The target is a BON domain-containing protein from Ancylobacter mangrovi.

Target sequence: MSERMLQERAADALRRDGRIDASRISVAAKGGVVTLSGRVGSYAEKAIAARIVTALPGVRHVEEDLGIACRRPSPSVDHAIALRARVRLLRSPTFPGGIEVTVRNGRVTLKGCVANWHQAALAEAAVEDIRGVTGVDNLLTIGSAPANGPQPRPASRMH

Starting binder sequence: SLYVVYLKSKEYIEPLIEAILAEYREDGYLNPRIERLPPTRDSDGREVIILRVFDADGNLLATWRVIILN

Here is the predicted structure of the unmutated complex.
Amino acid sequence: MSERMLQERAADALRRDGRIDASRISVAAKGGVVTLSGRVGSYAEKAIAARIVTALPGVRHVEEDLGIACRRPSPSVDHAIALRARVRLLRSPTFPGGIEVTVRNGRVTLKGCVANWHQAALAEAAVEDIRGVTGVDNLLTIGSAPANGPQPRPASRMH
Amino acid sequence: SLYVVYLKSKEYIEPLIEAILAEYREDGYLNPRIERLPPTRDSDGREVIILRVFDADGNLLATWRVIILN
């Protein structure tokens, strides 16, 4: 498959996918390596773009150079991101209860105690693809196993 | 599937409902719905609101127990 053919096929696949805005993504292909550069709206779109291209025939490797478009955040947007993150973390059987989420200007801060570093990394990955997230500060600590009762302390309560 | 969420006031219930629905849409449910049951009280006197999440065919996907802290 020619490099131009692969480039065009990757660009078309990105444009057809309704989950991402491909209008600011540039695609180059050389030797089976596809390079994605430009901007996307979230970490989630970044991951989706890479997955779409990785699945194409003739793609040996994907190099990703995508930035997240920074929007001017507002408190209501940050609040929506925080609730999305809390809901996502609570729904996953992988995470212990008690992960505290705060959001400022699209930047998510994770606090609390998890059983191991793998859980801390999974929590960060779970929230970083939420629309509007511009970064994640992972302040989780590794400690003793969380309690068996997943009725998390109301970190969202103490105000 | 039963989830427990603490909210500091009931004004956050509607944003929570929207966040829950958004997560089910992300999971591929095309038209999830939430039934909000009448409020009750727990043994500590706190207001409790039950949210029941359904798919488009009416199957119960999850129950969320929302505890209001003031």

All structures and changes in binding described here are computational predictions, not experimental observations.

The first round applies L16E+L69F to the starting design, which serves as the template. Binder Leu16, in the first helix, only grazes target Leu83 and Val87, and binder Leu69 has no steady contact. With L16E+L69F, predicted binding is greatly diminished. The variant has no reliable placement on the target. A charge at position 16 may disturb a hydrophobic environment, but the two substitutions cannot be judged separately, and neither is kept.

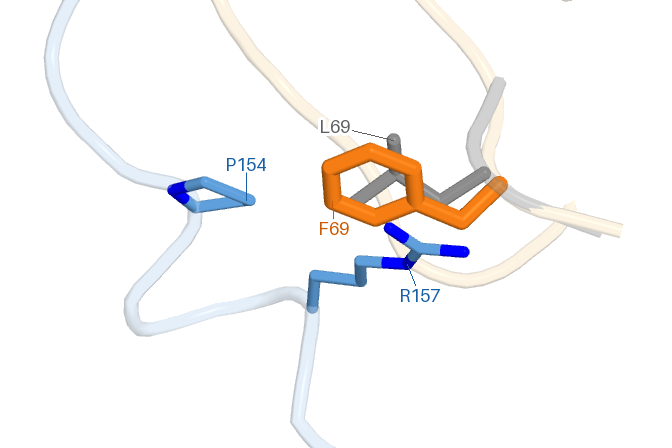
L69F overlaid on the earlier pose near target Pro154 and Arg157, with the old side chain gray, the new one orange and target residues blue. Each close-up shows one of several predicted models, with close polar atoms joined by dashes; the discussion ignores those that don't recur across predictions.

Next comes A19M+E26Y. Binder Ala19 rests against target Leu83 and Arg84, while binder Glu26 forms a salt bridge with Arg84. The binder carrying this pair is predicted to fall far short of the template. No dependable complex emerges, and the pair is dropped. Methionine may be too large for the space alanine occupies, although the change at position 26 could also contribute.

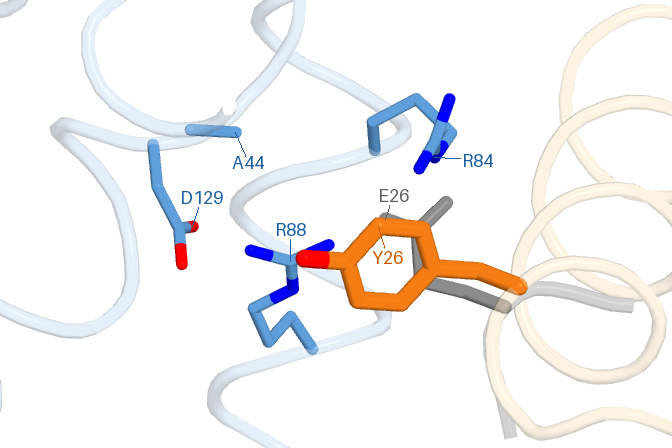
E26Y overlaid on the earlier pose, with target Arg84, Arg88 and Asp129.

E26A alone removes the binder carboxylate that pairs with target Arg84. For this variant, the modelled interface binds about as well as before, and the template stays. Ala26 hardly reaches Arg84, but binder Glu23 gains packing against that arginine. The salt bridge from position 26 therefore seems dispensable.

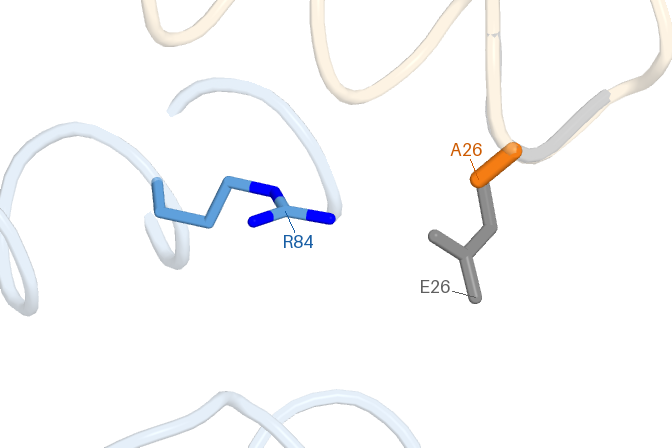
E26A beside target Arg84, with the old binder overlaid on the new pose.

Y3I+L16Y changes binder Tyr3, which lies in the first strand against target Leu90 and Arg91, and Leu16, at the fringe of target Leu83 and Val87. In the presence of these substitutions, computed binding is much weaker, so both are discarded. The variant cannot be placed with confidence. Losing the aromatic ring at position 3 or crowding position 16 could each be responsible.

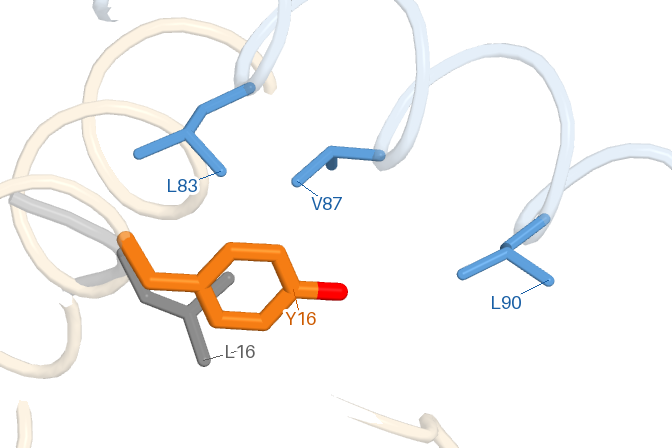
L16Y with target Leu83, Val87 and Leu90.

E23I replaces a glutamate on the binder's helix that forms salt bridges with target Arg84 and Arg88 and lies against Val87 and Arg88. This binder is predicted to underperform the template by a wide margin and is set aside. It finds no convincing position on the target. Because the substitution stands alone, it shows that position 23 matters, probably because isoleucine cannot pair with the arginines.

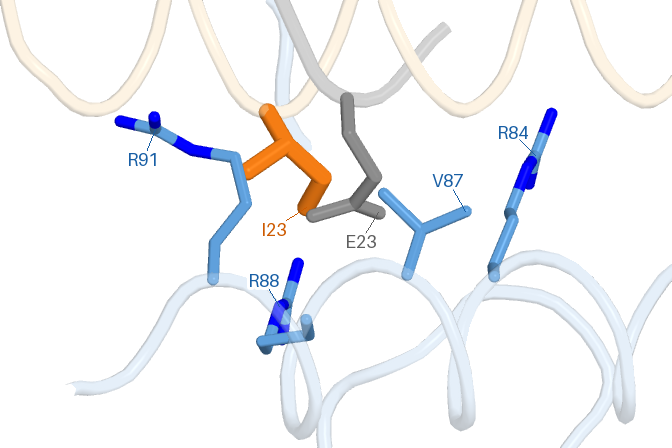
E23I among target Arg84, Val87, Arg88 and Arg91.

Y3W+E23A enlarges the binder ring that meets target Leu90 and Arg91, and trims the glutamate that bridges target Arg84 and Arg88. The resulting interface is expected to bind far worse, and the template is unchanged. No trustworthy arrangement is found. Loss of the Glu23 salt bridges could be explanation enough, which leaves the effect of tryptophan unknown.

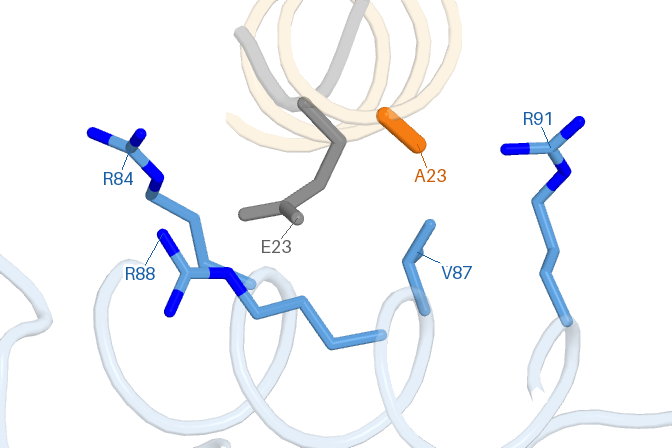
E23A with target Arg84, Val87, Arg88 and Arg91.

In Y12E+E23K, binder Tyr12, which leans on target His79, becomes acidic, while Glu23, the partner of target Arg84 and Arg88, becomes basic. With both present, predicted binding drops sharply, and neither is retained. The binding geometry is uncertain. Lysine is probably repelled by the arginines, which could mask any effect at position 12.

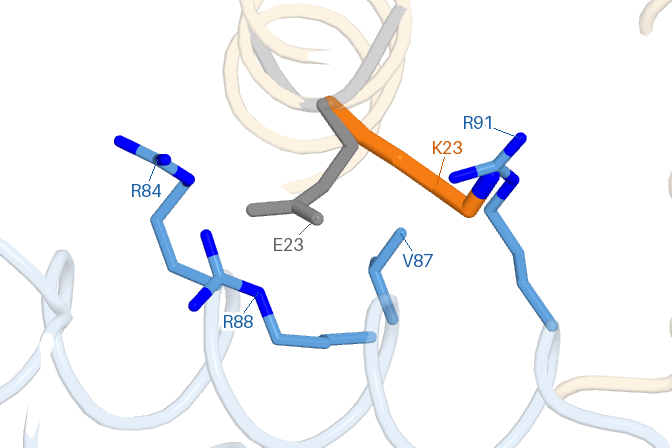
E23K overlaid on the earlier pose, with target Arg84, Val87, Arg88 and Arg91.

Y12D exchanges the binder ring lying against target His79 for a short acidic side chain. The binder carrying Y12D outperforms the template in predicted binding. Asp12 makes a hydrogen bond to His79, and binder Val5 gains contact with target Leu90. A polar partner seems to suit this histidine better than aromatic packing does. This variant becomes the template.

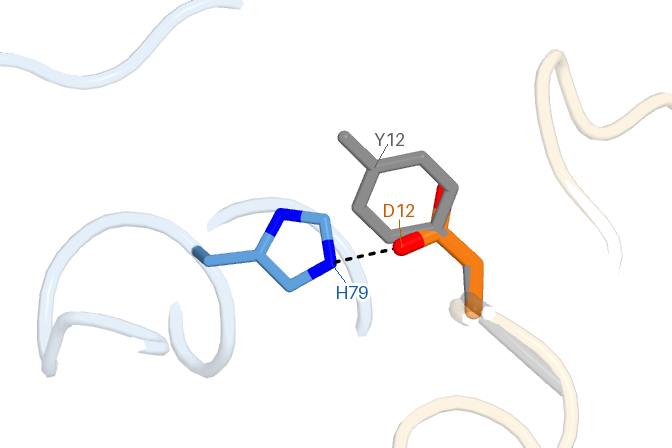
Y12D beside target His79, with the old binder overlaid on the new pose.

E23K+D27S alters two acids on the binder's helix: Glu23, paired with target Arg84 and Arg88, and Asp27, paired with target Arg91. For this variant, the computed interface binds far worse, and the pair is rejected. No reliable complex is obtained. Removing both acids and adding a positive charge likely spoils the match with the arginine-rich surface, though the share due to D27S is unknown.

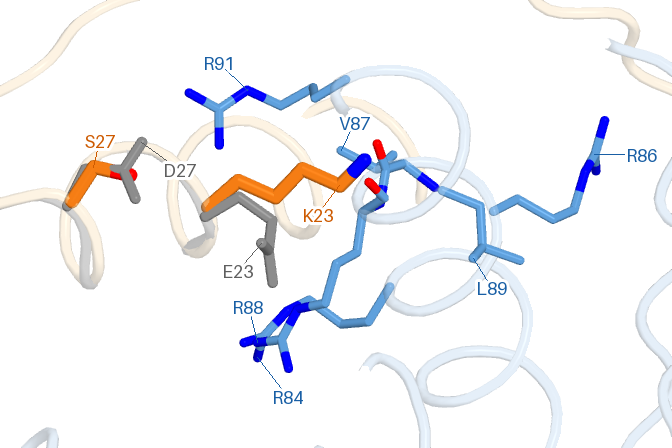
E23K+D27S overlaid on the earlier pose, with target residues including Arg84, Arg88 and Arg91.

The next round tries E26Y+W64F. In the current template, Glu26 forms salt bridges with target Arg84 and Arg88, and Trp64, in the binder's fifth strand, covers target Val87, Leu90 and Arg91. In the presence of E26Y+W64F, modelled binding is enhanced.

Tyr26 lies against target Arg88 and hydrogen-bonds to Asp129 in a target loop. Phe64 keeps the contacts with Val87 and Arg91, although neither it nor binder Val5 now packs against Leu90. Tyrosine may help by offering a flat face to the arginine and a hydroxyl to the aspartate, but neither substitution is tested alone. Its acceptance here casts suspicion on A19M in the earlier pairing. Both substitutions join Y12D in the template.

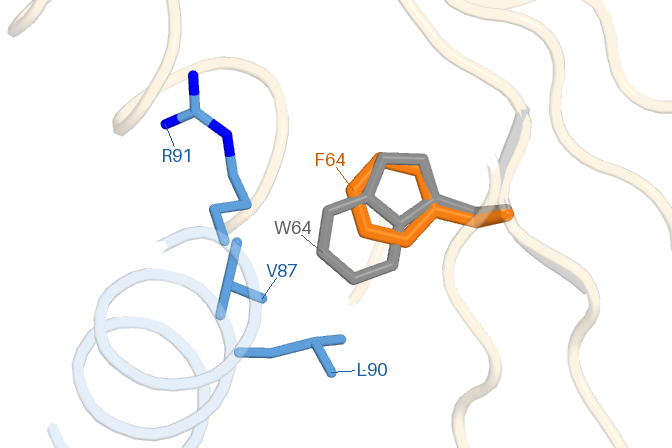
W64F with target Val87, Leu90 and Arg91, the old binder overlaid on the new pose.

V5I+Y6E changes neighbors in the binder's first strand. Val5 just brushes target Leu90, and Tyr6 makes a backbone hydrogen bond to target Arg86. The binder carrying both roughly matches the template in predicted binding and is not adopted. Ile5 packs against Arg86 and Leu90, and Glu6 preserves the hydrogen bond. The added packing brings no clear gain, which the contacts do not explain.

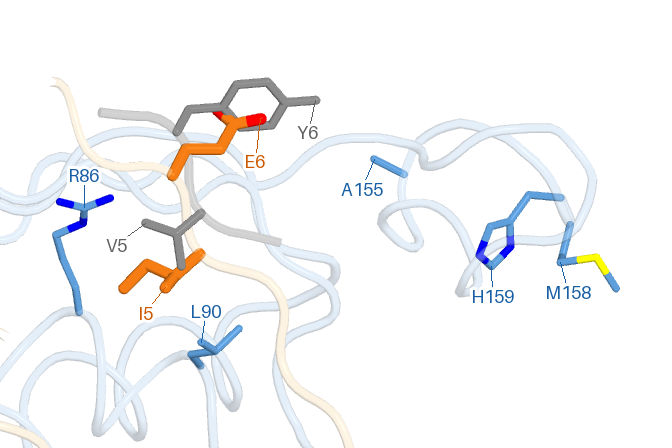
V5I+Y6E with target residues including Arg86 and Leu90.

Y6E is then tried alone, at the binder position whose backbone bonds to target Arg86. This interface is predicted to bind much as before, so Tyr6 stays. Glu6 makes the same bond, presumably because a main-chain interaction depends little on the side chain attached.

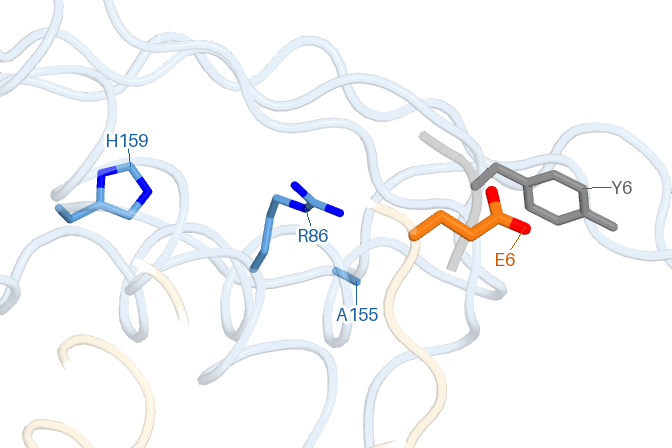
Y6E with target Arg86, Ala155 and His159.

L2Y+D12Y changes binder Leu2, which has no lasting target contact, and restores tyrosine where Asp12 hydrogen-bonds to target His79. With this pair, computed binding is diminished, and the template stands. Tyr12 returns to packing against His79, Tyr2 makes no steady contact, and binder Phe64 loses its packing against target Val87. The missing hydrogen bond is the likely cause, in keeping with the earlier Y12D result.

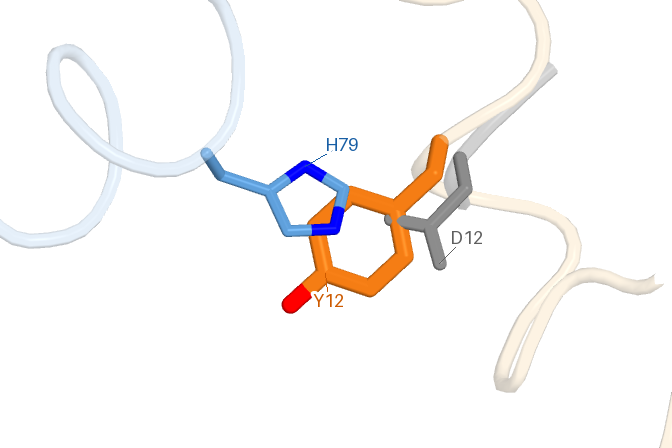
D12Y beside target His79.

L30R places a charge in a binder loop, where Leu30 has no regular contact with the target. The binder carrying it is expected to perform about as well as the template, which keeps Leu30. Arg30 finds no steady partner either, so the position probably lies outside the interface.

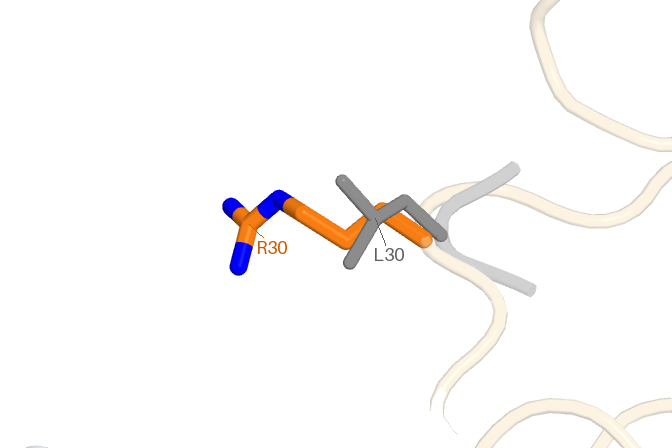
L30R, with no target residue near enough to draw.

L2Y now appears alone, replacing a first-strand leucine that does not steadily engage the target. For this variant, the modelled interface binds essentially no differently, and the substitution is left out. Tyr2 gains no stable contact, and binder Phe64 again loses its packing against target Val87. That loss seems tolerable, which points to D12Y as the costly half of the earlier pair.

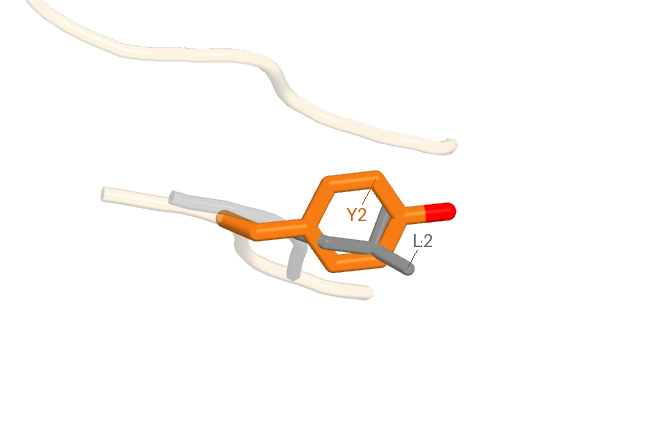
L2Y, with no target residue near enough to draw.

Y26W+D27Y changes adjacent residues on the binder's helix. Tyr26 contacts target Arg88 and Asp129, and Asp27 forms a salt bridge with target Arg91. In the presence of these substitutions, predicted binding is greatly diminished, and they are not kept. Trp26 instead touches target Ala44 and Ile48, Tyr27 scarcely meets Arg91, and binder Phe64 loses its packing against Arg91. The new hydrophobic contacts apparently cannot replace the lost hydrogen bond and salt bridge, though either substitution could dominate.

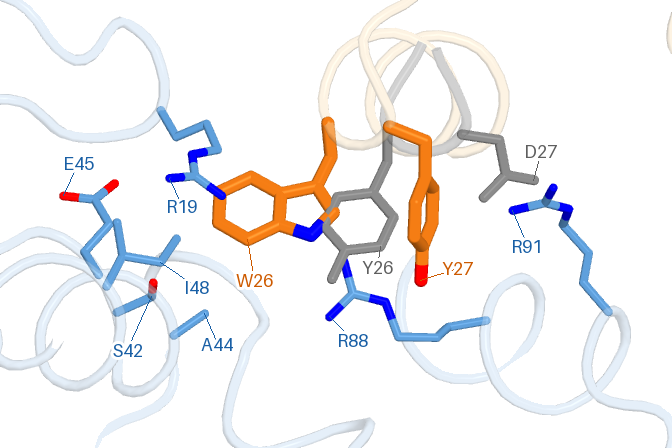
Y26W+D27Y with target residues including Ala44, Ile48, Arg88 and Arg91.

The best design overall carries Y12D+E26Y+W64F. It is predicted to bind far better than the starting design, with a confidently modelled interface.

Final binder sequence: SLYVVYLKSKEDIEPLIEAILAEYRYDGYLNPRIERLPPTRDSDGREVIILRVFDADGNLLATFRVIILN

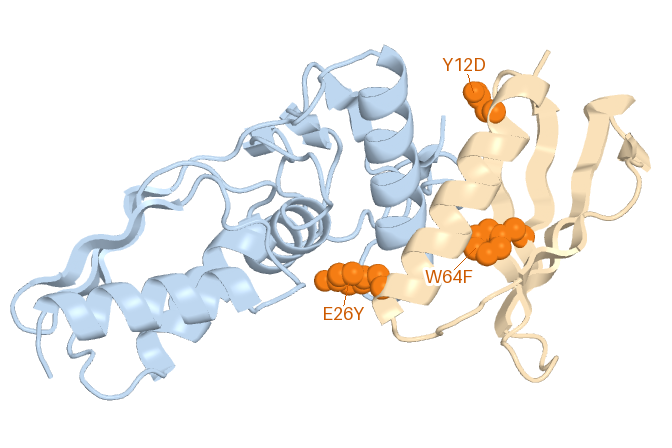
The whole final complex, with the target pale blue, the binder pale orange and the side chains of Y12D+E26Y+W64F as orange spheres.

The predictions favor a binder that complements the target's helical surface from His79 to Arg91, meeting its arginines with acids and its hydrophobic residues with close packing. Binder Glu23, paired with target Arg84 and Arg88, has the strongest support, while binder Asp27 supplies an acid for Arg91. At binder position 12, aspartate is preferred to tyrosine as the partner of target His79. Binder Tyr26 and Phe64 are favored as a pair, the first reaching target Arg88 and Asp129, the second Val87 and Arg91.

Binder Tyr3, Ala19, Ile20, Ala22 and Tyr24 provide the remaining packing, although none is tested alone. Position 6 contributes through its backbone, and positions 2 and 30 tolerate the substitutions tried. The predictions argue most clearly against a hydrophobic or positive residue at position 23. On the weaker evidence of paired substitutions, they also discourage replacing Tyr3, Leu16 or Asp27, enlarging Ala19, or putting tryptophan at position 26.